# Nanobody design against an OmpA-like domain

The target is an OmpA-like domain-containing protein from Pseudomonadota, possibly one domain of a longer chain. The site spans helices and an adjoining loop, and it mixes carboxylates and an arginine with small nonpolar side chains and a tyrosine. A binder has to cover the nonpolar patches without stranding the charged groups between them.

The binder is a 112-residue nanobody (VHH). All structures and binding changes here come from computational prediction, and none is measured.

Target sequence: MPGTRVDATGCELGREIELPLVNFVTDSDELLPAAAATLDAAVETLRMKPDLAIEVAGHTDSQGLEAYNQKLSQRRAETVRRYLIANGATNNLTVRGYGESEPVADNATAAGRAQNRRVVLRVVSP

Starting binder: EVQLVESGGGLVQAGGSLRLSCVASGITFSLDYVAWYRQPPGNERDWVATINPRGIYYADSVKGRFTVSRDNAKNTLYLQMNSLEPEDTATYYCWDMIRNIWGQGTLVTVSS

This is the structural model for those sequences.
Amino acid sequence: MPGTRVDATGCELGREIELPLVNFVTDSDELLPAAAATLDAAVETLRMKPDLAIEVAGHTDSQGLEAYNQKLSQRRAETVRRYLIANGATNNLTVRGYGESEPVADNATAAGRAQNRRVVLRVVSP
Amino acid sequence: EVQLVESGGGLVQAGGSLRLSCVASGITFSLDYVAWYRQPPGNERDWVATINPRGIYYADSVKGRFTVSRDNAKNTLYLQMNSLEPEDTATYYCWDMIRNIWGQGTLVTVSS
């Protein structure tokens, strides 16, 4: 794709690193207990590549008001960023809430909504 | 509902010591992922120290002077602060990372 950049490992700029099991309590920025293992593994990865600039991207399912979901997604991203810093990440970490605008699963099902309630790490520069 | 309450702040002369407490209530127990933060007057909150199952970690500015400890029987996390400097003046908060819950803070003032 024109304008696409990659890091030293061939990863496309804008590539997302999904954080499986980093899910949130519905309508909340409280992490589910299983999230700690995934986040700790992400910290180890980030520590190996401290020069990567990372956007912490927050997402919601489609339930509720769009403006509310925008703010909730921002809070979710901020919670993850704070966790990463407190546990040893030194990268440039920015946050952005996407609200419900980027679903990855069917919002009509409970399972799909659970998958949409997520945070991802997006590489924004090499 | 889970609540965190900090205590032990106060006025102390440079070189002195204080011990802060963070008491968790409203749960059976979950102090496995907790951090201390501080907010100097007019500034943003800064990370101070973290306790998690892998260990205890400190910001460079407090390493060697501050010590985190935990008393599981009392659902309490402690921050022992020694060799205090005026730059340590701040409101100190504990933060439950999983629940994303903060205490209300306890003020520490270090006079020269």

Numbering runs sequentially along each chain and follows no antibody scheme. Each round makes one swap in the parent, the best design so far, and is judged against it.

## Round 1: W95→E

With W95→E in CDR3, predicted binding stays level. The binder's tryptophan lies against target R82 and Y83, and glutamate exchanges that packing for a salt bridge to R82. The charge pair may roughly repay the lost aromatic surface. The parent keeps W95.

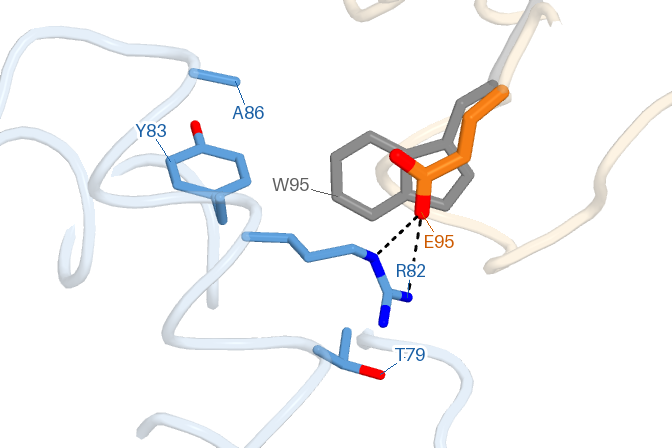
Binder W95→E near target T79, R82, Y83 and A86, with the old side chain gray, the new one orange and the target's residues blue. The close-ups each come from a single predicted structure, whose polar contacts are dashed; a bond that most other predictions lack is treated as absent in the text.

## Round 2: M97→I

The effect of M97→I, also in CDR3, is a large loss of predicted binding. Methionine rests on target Y83, while the isoleucine variant has no reliable modelled placement. Both side chains are hydrophobic, so shape is the likelier cause: isoleucine branches next to the backbone and lacks methionine's flexible reach. M97 stays.

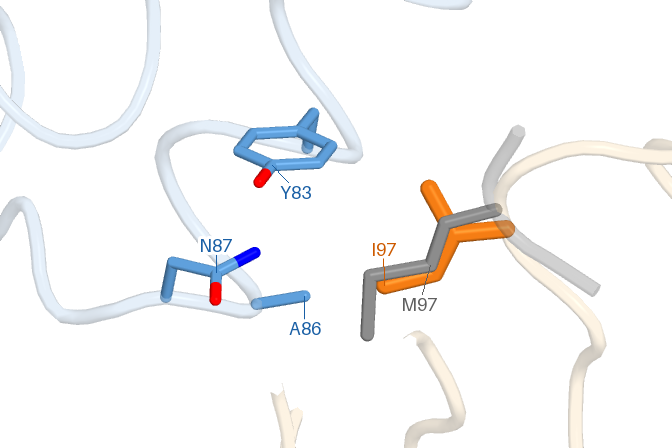
Binder M97→I beside target Y83, A86 and N87.

## Round 3: R54→I

The R54→I form is expected to grip the target about as tightly as the parent. In CDR2, arginine packs against target D40 and forms a salt bridge with it, whereas isoleucine only grazes that residue. The bridge apparently adds little, perhaps because water competes for both charges. The swap is not kept.

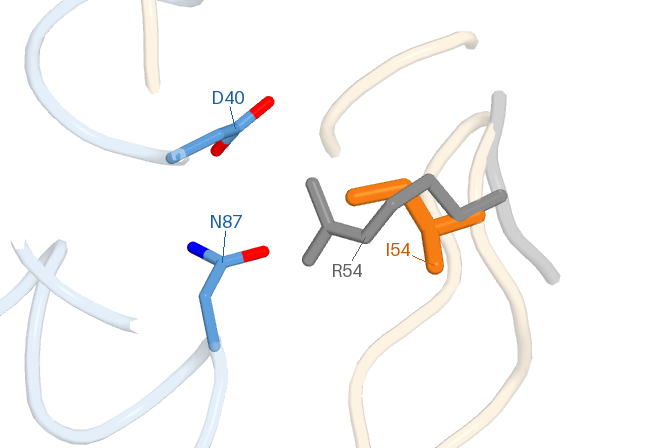
Binder R54→I with target D40 and N87.

## Round 4: R99→M

R99→M in CDR3 is predicted to weaken binding. The binder's arginine lies against target E30, and without it the complex cannot be modelled with confidence. Methionine offers a long chain but no charge, which suggests that a positive group matters beside the target's acidic D29 and E30. R99 remains.

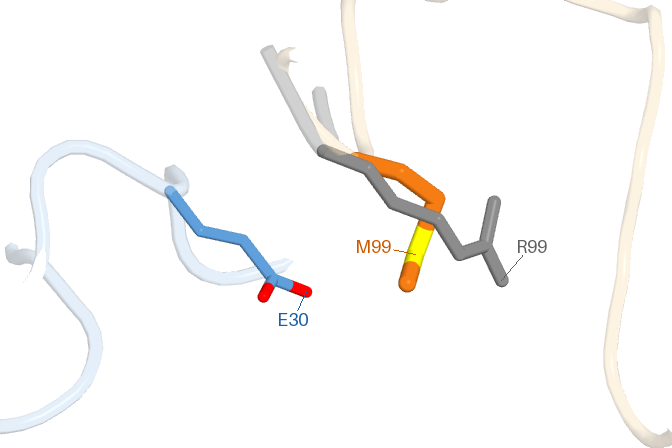
Binder R99→M near target E30, with the variant laid onto the parent's pose.

## Round 5: T50→S

Given T50→S in CDR2, predicted binding rises. Both residues sit against target A86 and hydrogen-bond to its backbone, so the local contacts do not explain the gain. Elsewhere, binder R54 picks up a salt bridge with target E44. Removing threonine's methyl may let CDR2 settle a little differently while the hydroxyl keeps its partner. S50 enters the parent.

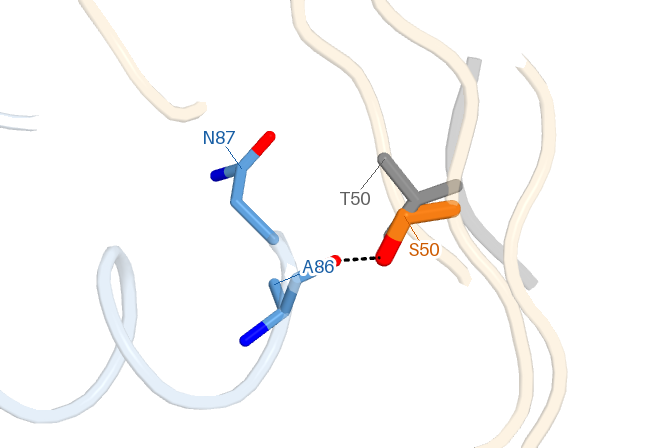
Binder T50→S beside target A86 and N87.

## Round 6: I98→M

The computed effect of I98→M in CDR3 is close to neutral. The main-chain hydrogen bond to target L31 survives, and methionine adds packing against target L31, P33 and A36. However, the salt bridge from binder R54 to target E44 disappears, and the two changes may cancel. The parent retains I98.

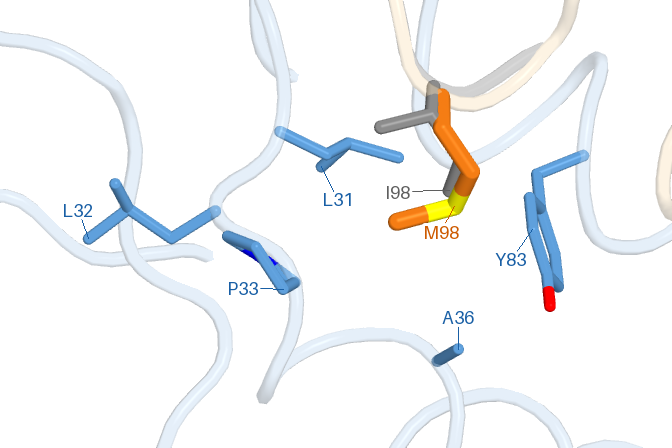
Binder I98→M among target L31, L32, P33, A36 and Y83.

## Round 7: Y33→R

The Y33→R form is predicted to hold the target more tightly. In CDR1, tyrosine packs against target A36 and Y83 and hydrogen-bonds to D40. Arginine preserves the packing, forms a salt bridge with D40 and adds a hydrogen bond to Y83. Its aliphatic stem and charged tip seem well matched to a spot where nonpolar surface meets a carboxylate. R33 is carried forward.

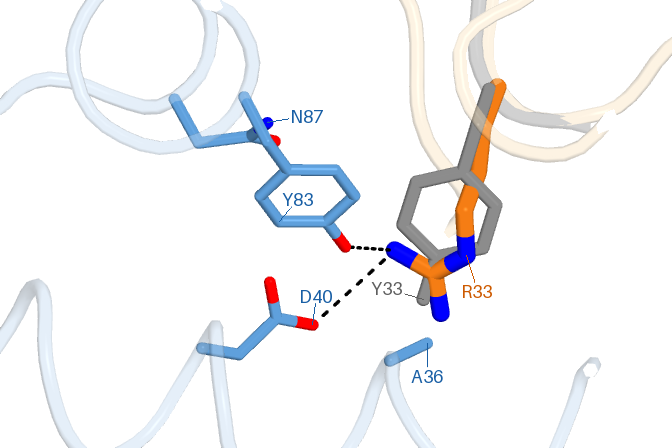
Binder Y33→R with target A36, D40, Y83 and N87.

## Round 8: N100→D

N100→D in CDR3 is computed to weaken binding. Asparagine hydrogen-bonds to target D29, T79 and R82. Aspartate keeps the T79 bond and makes a salt bridge with R82, but it also puts a negative charge close to D29 and no longer donates a hydrogen bond to it. That repulsion probably outweighs the new pair. The parent keeps N100.

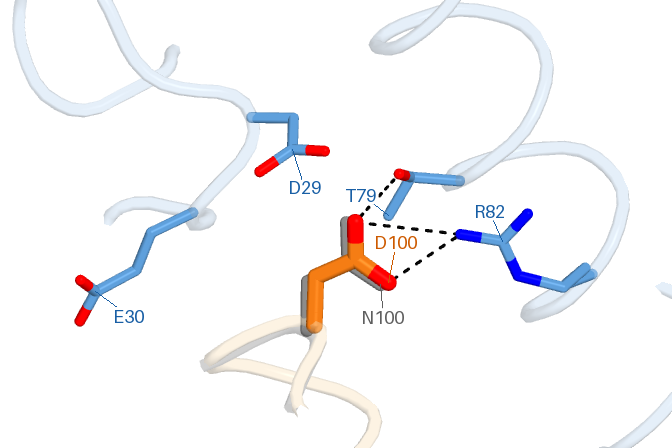
Binder N100→D among target D29, E30, T79 and R82.

## Round 9: I98→M

With I98→M on the parent that now carries R33, predicted binding rises. Isoleucine here touches target L31 and bonds to it through the main chain. Methionine keeps both interactions and extends over the nonpolar target residues P33 and A36. Unlike in round 6, no contact is lost elsewhere, which may be why the added packing now pays. M98 joins the parent.

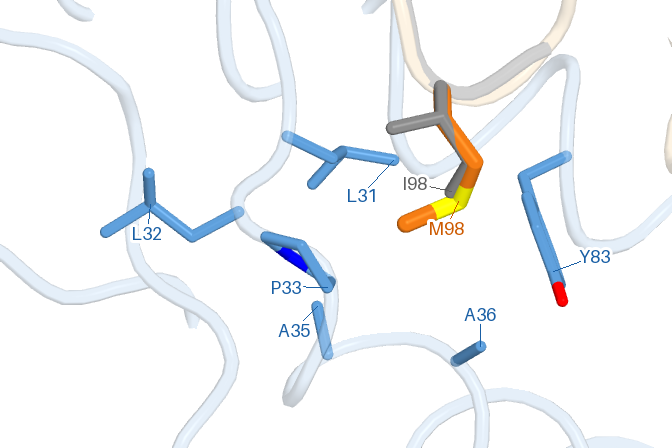
Binder I98→M with target L31, L32, P33, A35, A36 and Y83.

## Round 10: R99→D

The predicted effect of R99→D is a steep fall in binding. Where arginine lies against target E30, aspartate brings like charges together. Binder Y37 gains contact with target R82 and binder N100 bonds to the backbone of target D29, while binder R33 leaves target A36. These adjustments apparently cannot offset the charge reversal, and R99 stays.

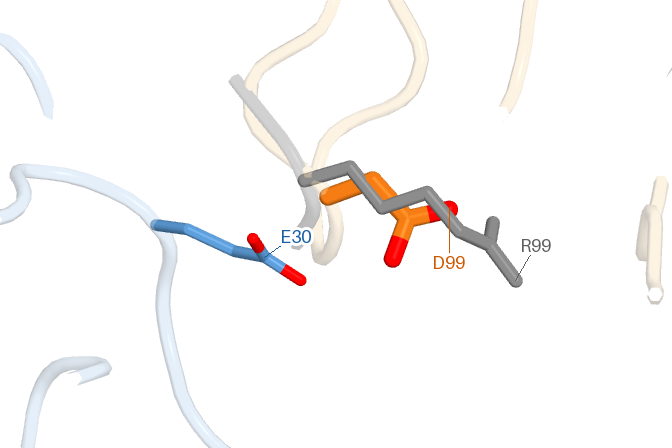
Binder R99→D next to target E30.

## Round 11: N100→S

The N100→S form is expected to bind more tightly. In this parent, asparagine hydrogen-bonds to target D29 and T79 and packs against both. Serine keeps the bonds with less bulk, packing only against D29. Binder W95 now reaches target T79 and binder Y37 meets target R82, although binder R33 loses its packing on target A36 and Y83. A smaller residue plausibly lets its neighbours approach the helix more closely. S100 is adopted.

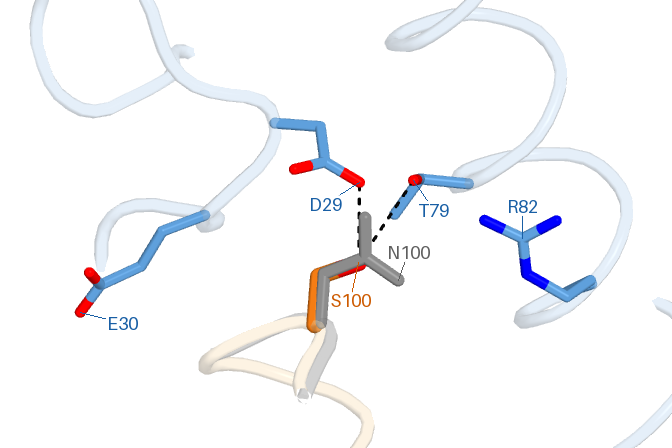
Binder N100→S among target D29, E30, T79 and R82.

## Round 12: R99→L

R99→L is predicted to weaken binding greatly, and the variant yields no dependable model of the complex. By now the binder's arginine only brushes target E30, so direct contact does not account for so large a loss. As with methionine, the missing charge may matter, since electrostatic attraction acts beyond touching distance. The parent is unchanged.

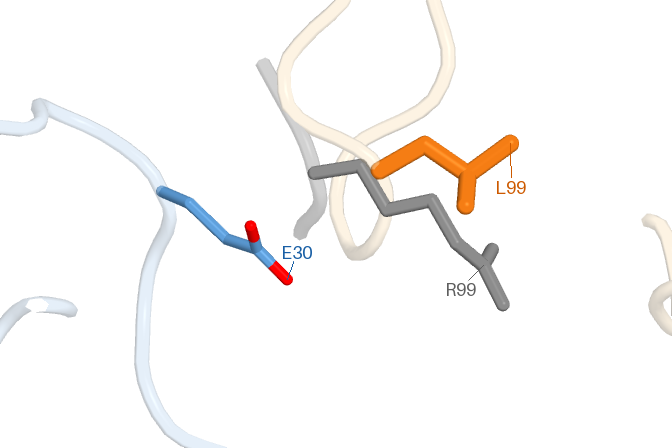
Binder R99→L near target E30, with the variant superposed on the parent's pose.

## Round 13: S100→F

Given S100→F, predicted binding drops sharply. Serine fits between target D29 and T79 and hydrogen-bonds to each, while the phenylalanine variant cannot be placed reliably. The ring has no group to replace the hydroxyl and is probably too large for this polar gap. S100 remains.

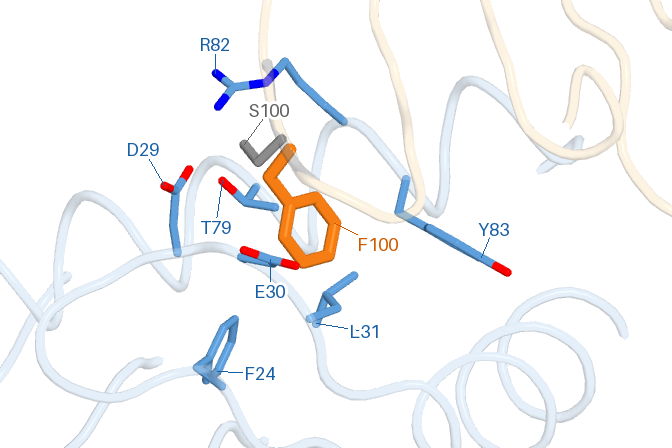
Binder S100→F, laid onto the parent's pose, among target F24, D29, E30, L31, T79, R82 and Y83.

## Round 14: R33→Y

The effect of R33→Y, a return to the starting residue, is a large predicted loss. It removes arginine's salt bridge to target D40 and hydrogen bond to target Y83, and no trustworthy binding geometry emerges. Tyrosine supports a modelled interface in the starting design, so the later swaps may have made the binder more dependent on arginine. R33 stays.

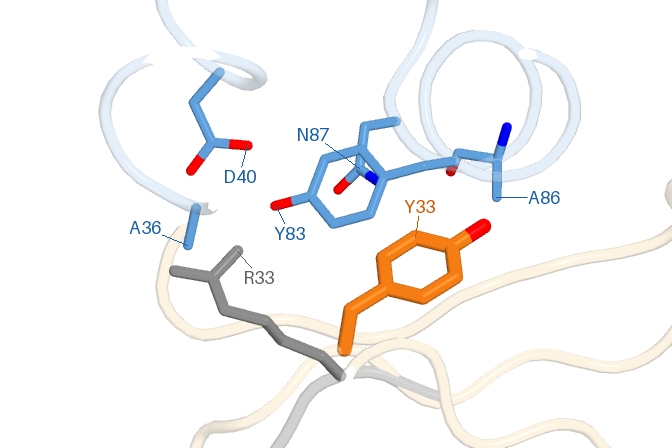
Binder R33→Y, overlaid on the parent's pose, with target A36, D40, Y83, A86 and N87.

## Round 15: R99→D

The R99→D form of the current, S100-bearing parent is predicted to grip far less tightly. Arginine's contact with target E30 is marginal, yet the aspartate variant has no credible placement. Round 10 suggests repulsion from the target's acidic loop, though this model cannot confirm it. The swap is dropped.

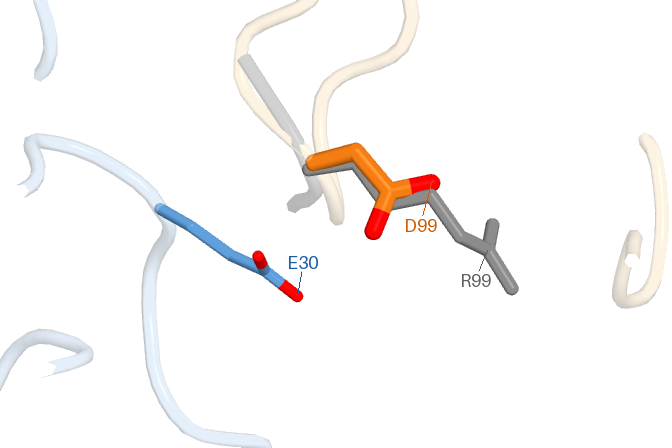
Binder R99→D near target E30, with the variant set onto the parent's pose.

## Round 16: M97→V

M97→V is computed to weaken binding severely. Methionine now spans target Y83, A86 and N87, whereas valine reaches only Y83. Binder N52 and Y57 gain packing against target N87, and Y57 also meets target G88, without making up the loss. Together with isoleucine in round 2, this suggests that the position needs a long, unbranched side chain. M97 is retained.

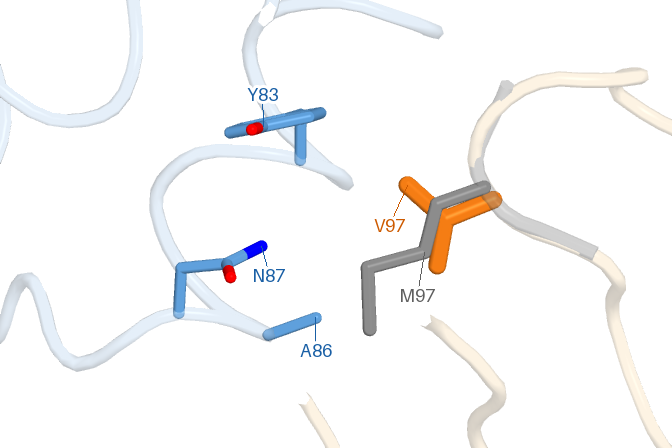
Binder M97→V beside target Y83, A86 and N87.

## Round 17: S100→H

With S100→H, predicted binding falls steeply. Histidine keeps serine's hydrogen bond to target D29 but only packs against target T79, losing the bond there. Binder W95 also loses its contact with T79. Polarity alone appears insufficient: like phenylalanine, the ring probably takes up too much room. The parent keeps S100.

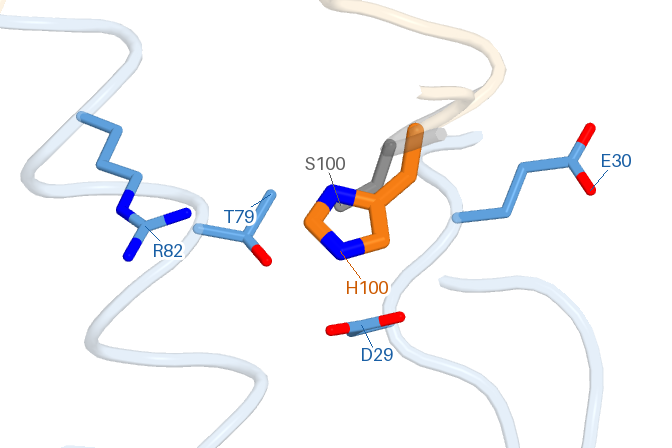
Binder S100→H among target D29, E30, T79 and R82.

## Round 18: R99→P

The computed effect of R99→P is much weaker binding, with a shifted pose. Arginine skims target E30, while proline ends up grazing target R15. Binder M98 loses its main-chain bond to target L31, binder S50 its packing on target A86, and binder W95 its contact with target T79. Binder R54 gains packing against target E44. Besides removing the charge, proline restricts the backbone and may distort CDR3. R99 stays.

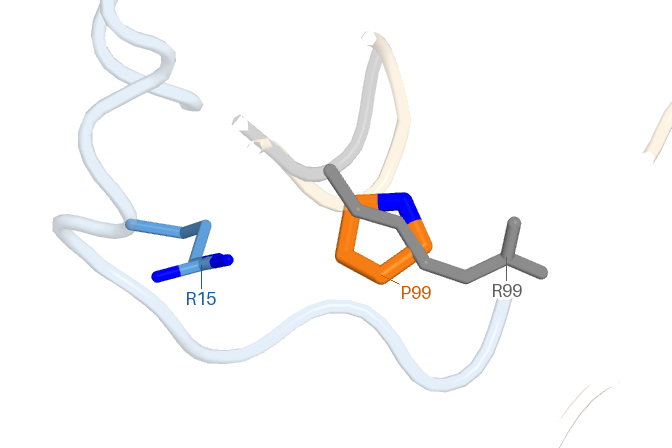
Binder R99→P near target R15, with the parent laid onto the variant's pose.

## The resulting design

The best design is the parent from round 11, carrying Y33→R, T50→S, I98→M and N100→S. It is predicted to bind far better than the start, and its interface is modelled with confidence.

Final binder: EVQLVESGGGLVQAGGSLRLSCVASGITFSLDRVAWYRQPPGNERDWVASINPRGIYYADSVKGRFTVSRDNAKNTLYLQMNSLEPEDTATYYCWDMMRSIWGQGTLVTVSS

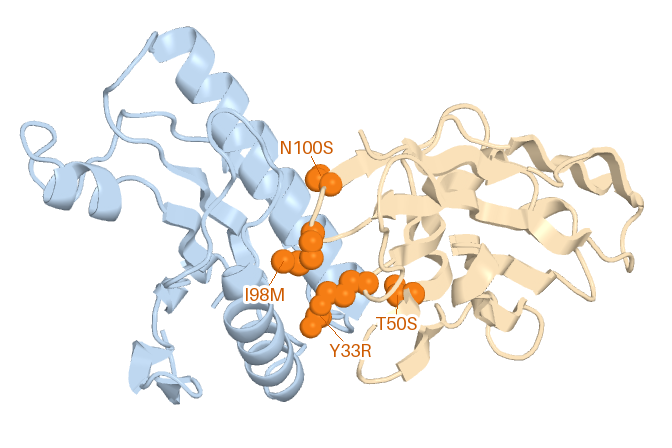
The whole final complex, with the target pale blue, the binder pale orange and the side chains that differ from the start as orange spheres.

## What this target wants

The predictions favor a binder that covers the target helix from T79 to N87. Binder M97 spans target Y83, A86 and N87, and the β-branched isoleucine and valine are poor substitutes. Binder W95 covers target T79, R82 and Y83, although glutamate does about as well in the starting design. In the framework, binder Y37 and W102 meet target R82 and binder W47 covers target I85 and A86, but none of these is varied. In CDR2, serine is preferred to threonine at binder position 50, bonding to the backbone of target A86, while the untested binder N52 bonds to target N87.

Target D40 favors arginine at binder position 33, which also bonds to target Y83. Binder R54 pairs with target E44 in the final model, but its one replacement, made before that pair forms, is neutral.

Along the target's loop, binder position 98 supplies a main-chain bond to target L31. With R33 in place, methionine is favored there and reaches target P33 and A36. Binder position 99 favors arginine despite little direct contact, probably for its charge near target D29 and E30. Binder position 100 favors a small, neutral hydrogen-bonding side chain, with serine the best of those tried.

The predictions argue against negative charge at binder positions 99 and 100, hydrophobic residues or proline at 99, and rings at 100. A new salt bridge does not guarantee a predicted gain, and a neutral swap can be worth retesting once the parent changes.